# Fitting a helical minibinder to a DUF493 domain

The site on this DUF493 domain-containing protein from Geovibrionaceae poses a mixed chemical problem. Greasy side chains from helices and strands lie among charged groups and backbone atoms that need hydrogen-bond partners. A binder must cover the former without stranding the latter.

Target sequence: MSETMKELMEFPVIYTFKAMGTNDRKFVNDIKRVFDSKTIDSLIEKPSSKGTYISVSVTTEVADYEELQQIYMSIKNVAGLKYHL

Starting binder, 93 residues: SKEEEVKEFIQYLAQIANSAWEAKKKAEEEGEDPDDVLTFILIMADVDDEEVARLVKKLIEKVADLDIDEDSEEGFVEIVREVQREYQKLVLN

Predicted starting complex, target first:
Amino acid sequence: MSETMKELMEFPVIYTFKAMGTNDRKFVNDIKRVFDSKTIDSLIEKPSSKGTYISVSVTTEVADYEELQQIYMSIKNVAGLKYHL
Amino acid sequence: SKEEEVKEFIQYLAQIANSAWEAKKKAEEEGEDPDDVLTFILIMADVDDEEVARLVKKLIEKVADLDIDEDSEEGFVEIVREVQREYQKLVLN
């Protein structure tokens, strides 16, 4: 995450994280586990058209830039991740 | 409200731009085709409105054209704010 994101964003913010990876239960559960300590406003799972991948979208309140960075770092470490927003 | 929706999407544009920048940088380091990675970012953004989707694509392309060096940070912020202003004009008439 670039330091420029801190300049472009205001906190606290309702933020939607999107992670796409291997379409299996382990990947989905590992993404959900990143948010174990948080209240989840929305969680959406959407398989790709051919089912090879799955997108997991998690909406939650993020209190500050440090928390945003910690969540992104945790998502990046999930096995099976291909891309994230 | 309309104002809340606009504010939320303005933040989302920054999120998309940052992800495109990081993804392009990683793709170049790992030898992956940057155009393929940026196409996935656009798909994941999942923008339904055709004119807004063109703005998001423009944002991603402008970020992808940035040189990754000491001056790119200022260029990145300006690109994001330019597209954010265009979005406001588009939806507020």

All structures and binding outcomes here are computed, and none is measured. Each candidate adds mutations to the reference, the best design so far, and is compared with it.

## 1. V37A + Q88E

Binder V37, in helix 2, rests against target Y83, while Q88, in helix 4, has no steady contact. The predicted verdict on V37A + Q88E is beneficial, and it becomes the reference.

A37 still meets Y83, and E88 makes no steady contact. Binder N18 gains target M1, and binder E22 hydrogen-bonds to target H84. A smaller residue 37 may allow closer seating, though neither mutation is tested alone.

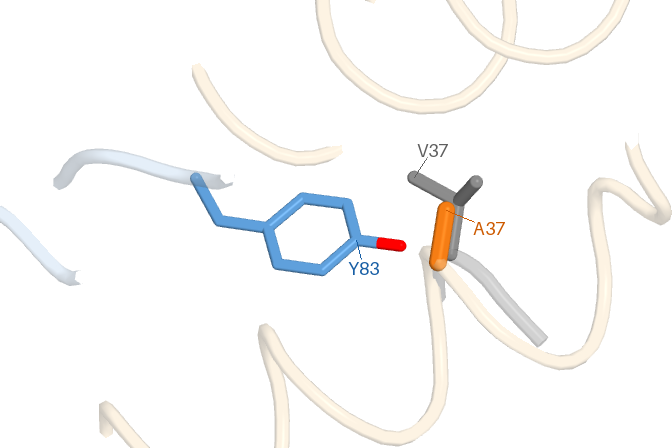
V37A beside target Y83, with the old side chain gray, the new one orange and target residues blue. The close-ups each come from a single predicted structure, whose polar contacts are dashed; the text follows the consensus of the predictions, so the two can differ.

## 2. K7F + I16V

In binder helix 1, K7 forms a salt bridge with target E10, and I16 grazes target L85. The K7F + I16V variant is predicted to bind far worse.

F7 lies against target E10 and V13, V16 still grazes L85, and binder E22 loses its bond to target H84. Leaving a carboxylate without its partner is a plausible cost, although I16V may contribute.

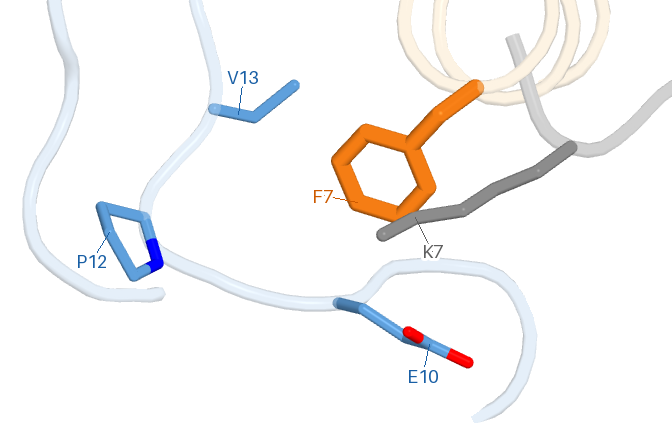
K7F with target E10, P12 and V13.

## 3. D46E

Binder D46, in a loop, only brushes target K18. Against the reference, the predicted binding outcome for D46E is a wash, so it is not kept.

The longer E46 forms a salt bridge with K18. The pairing may only repay the cost of shedding water and immobilizing flexible side chains.

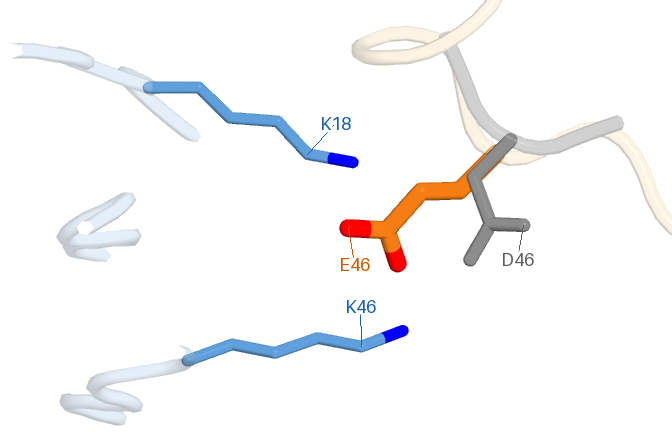
D46E with target K18 and K46.

## 4. K26I + A37L

Binder K26, in helix 1, lightly touches target L81 and K82, and binder A37 sits on target Y83. Should the binder carry K26I + A37L, its affinity is expected to fall sharply.

No reliable bound structure emerges. Leucine may crowd Y83, but the loss of the lysine could also be responsible.

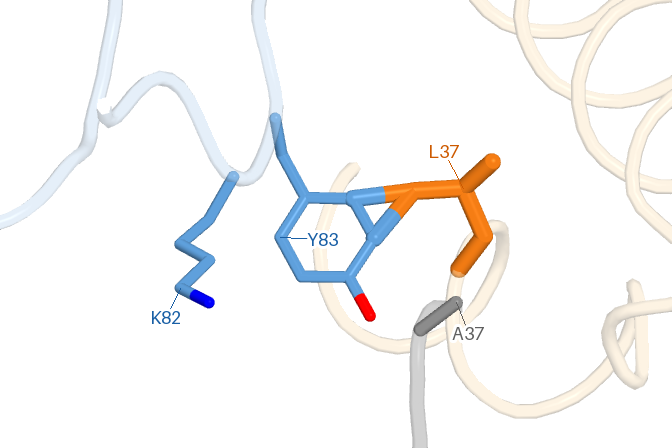
A37L with target K82 and Y83.

## 5. N18R

Binder N18, in helix 1, nestles against target M1 and M5 and hydrogen-bonds to the backbone of target S2. Grafting N18R onto the reference loosens its predicted grip.

R18 instead bonds to target Q69 and lies against target Y72. The binder shifts, gaining some contacts but separating its A14 from target L8 and its I41 from target L85. Arginine seems too long to preserve the original seating.

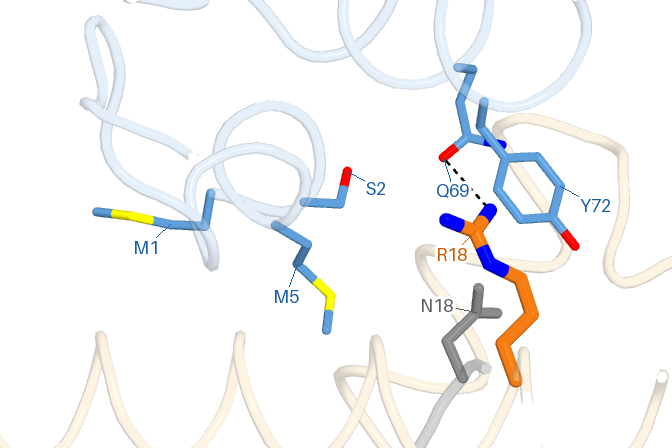
N18R with target M1, S2, M5, Q69 and Y72.

## 6. N18M + S19A

Binder N18 holds the target's N-terminus, while neighbouring S19 hydrogen-bonds to the backbone of target H84 and touches L85. The computed verdict on N18M + S19A is strongly detrimental.

The complex cannot be modelled with confidence. Neither new side chain can replace the old hydrogen bonds to the target backbone, which may explain the result.

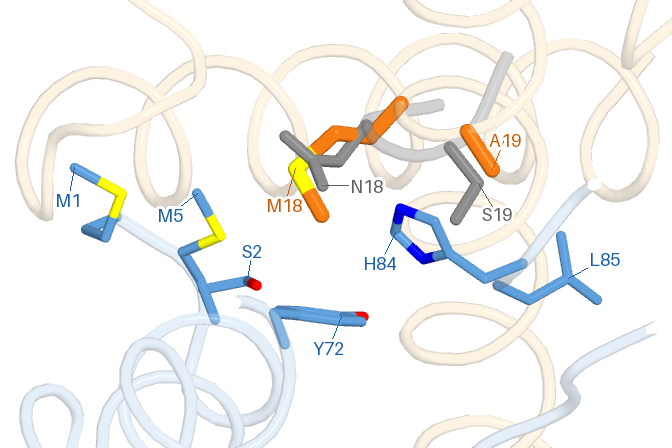
S19A and N18M with target M1, S2, M5, Y72, H84 and L85.

## 7. A14G + I16F

In binder helix 1, A14 leans on target L8, and I16 skims target L85. The A14G + I16F variant is modelled as a much weaker binder.

Its placement is uncertain. Glycine removes a methyl group and tends to destabilize helices, while phenylalanine may be hard to accommodate. Either could be the cause.

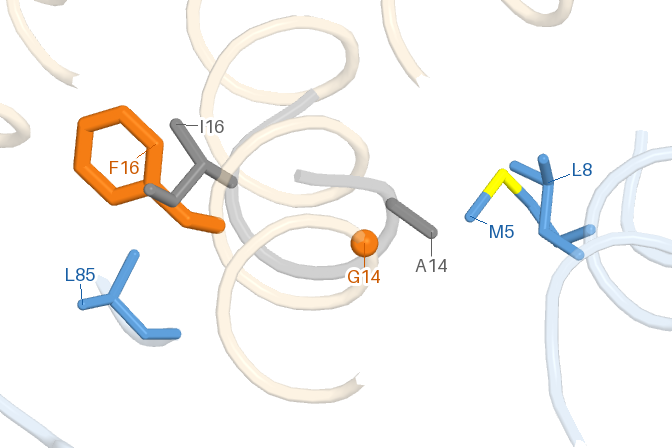
A14G and I16F with target M5, L8 and L85.

## 8. I10R

Binder I10, in helix 1, scarcely reaches target L8. The predicted binding outcome for I10R is a gain, making it the new reference.

R10 lies along L8 and hydrogen-bonds to its backbone. Arginine probably suits this spot because its hydrocarbon stem can cover leucine while its tip donates to a carbonyl at the end of the target helix.

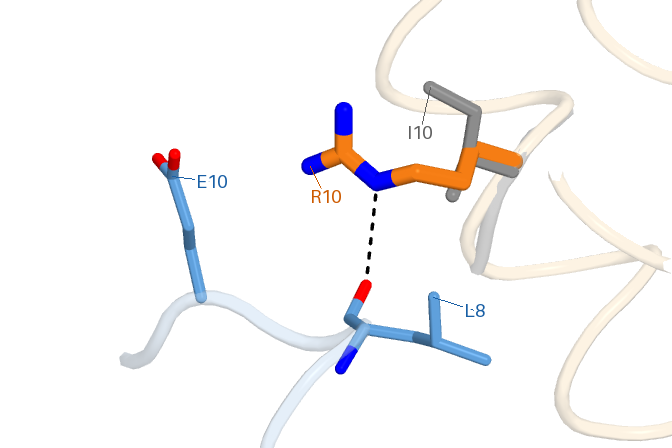
I10R with target L8 and E10.

## 9. E73D + V80T

In binder helix 4, E73 brushes target T4, and V80 presses on target L8. With E73D + V80T, affinity is expected to fall.

D73 grazes target S2 and T4, and T80 still meets L8, so the contacts explain little. A hydroxyl against leucine may be unfavourable, and both new residues form helices less readily.

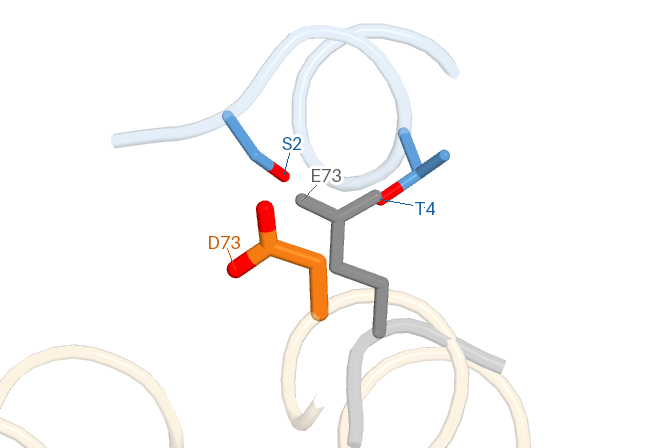
E73D with target S2 and T4.

## 10. Q15Y + A37G

Binder Q15, in helix 1, fits against target Y15 and L85 and hydrogen-bonds to the backbone of target T16. Binder A37 touches target Y83. Grafting on Q15Y + A37G greatly loosens the predicted grip.

No dependable docking is found. Tyrosine may be too bulky to reproduce glutamine's backbone bond, and glycine may weaken helix 2.

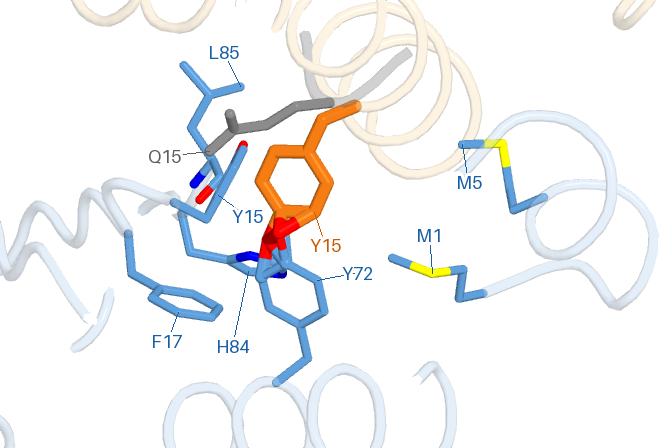
Q15Y with target M1, M5, Y15, F17, Y72, H84 and L85.

## 11. E22N

Binder E22, in helix 1, makes a salt bridge with target K76 and a hydrogen bond with target H84. The predicted verdict on E22N is detrimental.

N22 keeps no steady contact. Glutamate's reach and charge together appear to matter, since the shorter, neutral amide holds neither partner.

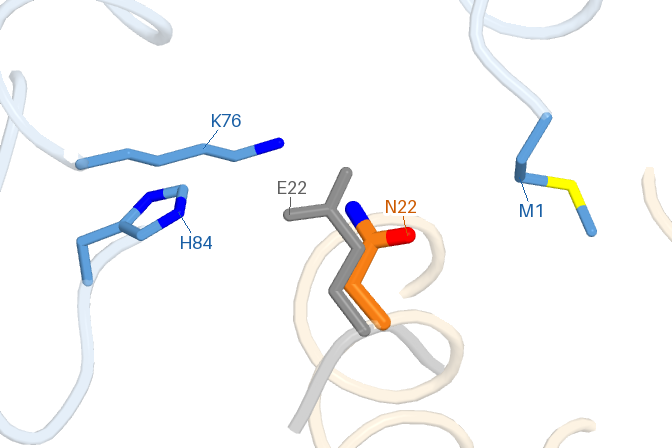
E22N with target M1, K76 and H84.

## 12. S19H + F76V

Binder S19 touches target L85 and bonds to the H84 backbone. Binder F76, in helix 4, covers target M1, T4 and L8. The S19H + F76V variant is predicted to bind far worse.

H19 contacts target Y72, H84 and L85 and hydrogen-bonds to H84, while V76 meets only target M5. Despite new contacts elsewhere, binder E22 loses both partners and binder A23 leaves target Y83. Histidine may wedge the surfaces apart, and valine covers less of the target helix.

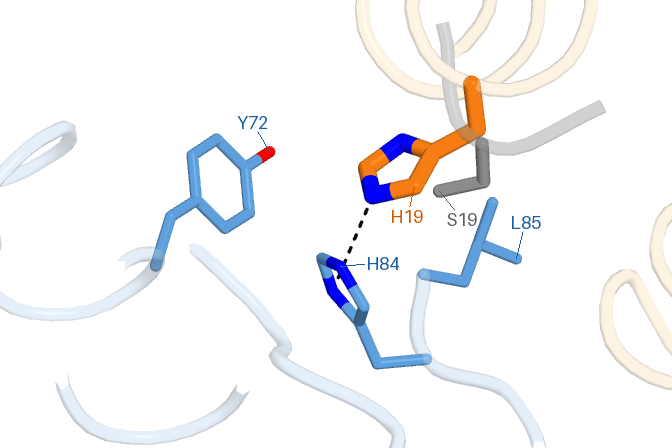
S19H with target Y72, H84 and L85.

## 13. E78R

Binder E78, in helix 4, has no lasting target contact. The computed binding outcome for E78R is a wash, and the reference stands.

R78 also stays clear, though contacts around the target's first helix reshuffle. The charge reversal is probably too distant to matter.

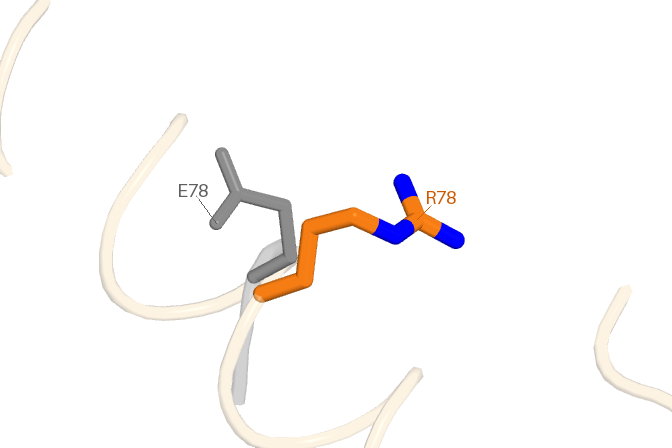
E78R, with no target residue near enough to draw.

## 14. E32P

Binder E32, in the loop before helix 2, now only grazes target K82. Should the binder carry E32P, its predicted affinity drops steeply.

No trustworthy complex results. So faint a contact hardly explains this, but proline restricts the backbone and may distort the loop that positions helix 2.

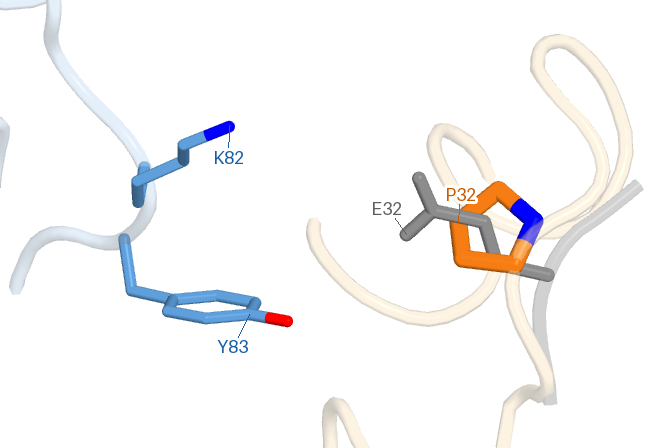
E32P with target K82 and Y83.

## 15. A14F + E22Y

Binder A14 touches target L8, and binder E22 links target K76 and H84. Grafting on A14F + E22Y severely weakens the modelled grip.

F14 spreads over target M5, L8 and M9, and Y22 lies against K76 and H84 without the former polar bonds. Binder K26 also loses a hydrogen bond to the target K82 backbone. The extra packing may not repay these losses, or the rings may force the surfaces apart.

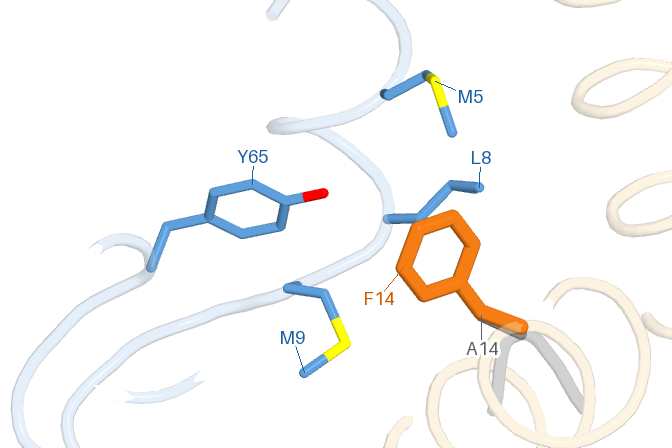
A14F with target M5, L8, M9 and Y65.

## 16. Q11T + Y12F

In binder helix 1, Q11 touches target M9 and bonds to the backbone of target E10, while Y12 by now has no steady contact. The predicted verdict on Q11T + Y12F is beneficial, and both are kept.

T11 settles against target Y15, F12 has no steady contact, and binder I16 now packs against target L85. Compact threonine may let the helix sit closer, although the two mutations' effects cannot be separated.

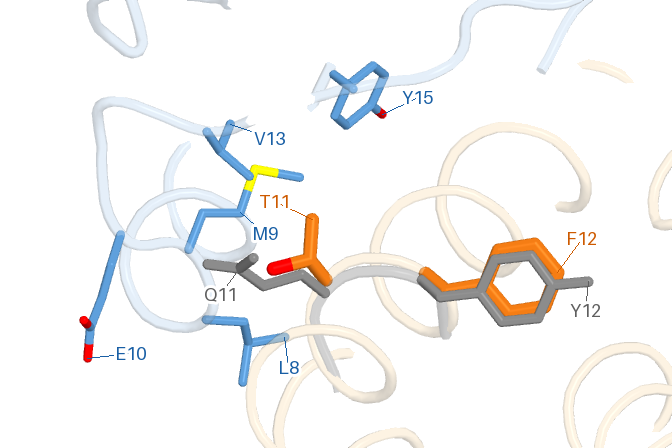
Q11T and Y12F with target L8, M9, E10, V13 and Y15.

## What this target wants

The best design carries I10R + Q11T + Y12F + V37A + Q88E. It is predicted to bind far better than the start, with a confidently modelled interface.

Final sequence: SKEEEVKEFRTFLAQIANSAWEAKKKAEEEGEDPDDALTFILIMADVDDEEVARLVKKLIEKVADLDIDEDSEEGFVEIVREVQREYEKLVLN

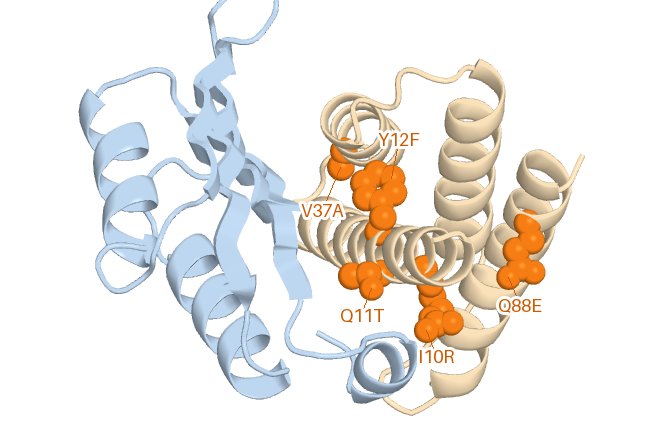
The final complex, with the target pale blue, the binder pale orange and side chains that differ from the start as orange spheres.

The predictions favor a binder whose helix 1 supplies well-placed polar groups. Single mutations give the clearest support: arginine at binder position 10 for target L8, asparagine over arginine at 18 for the target's N-terminus, and glutamate at 22 for target K76 and H84. Paired mutations suggest keeping binder K7 for target E10, and binder Q15 and S19 for the target's strand backbone.

Around these, the models favor close nonpolar packing. Binder A14, F76, V77 and V80 cover the target's first helix, and binder T11 meets target Y15. Binder A37, F40, I41 and M44 cover the strand surface around target M20, Y83 and L85, although the last three binder positions are never varied.

The predictions argue against proline at binder position 32 and, less directly, against bulk or glycine at 14 and 37 and rings at 15 and 19. They also caution against trading established polar bonds for more packing, or assuming that an added salt bridge, as at binder position 46, brings a gain.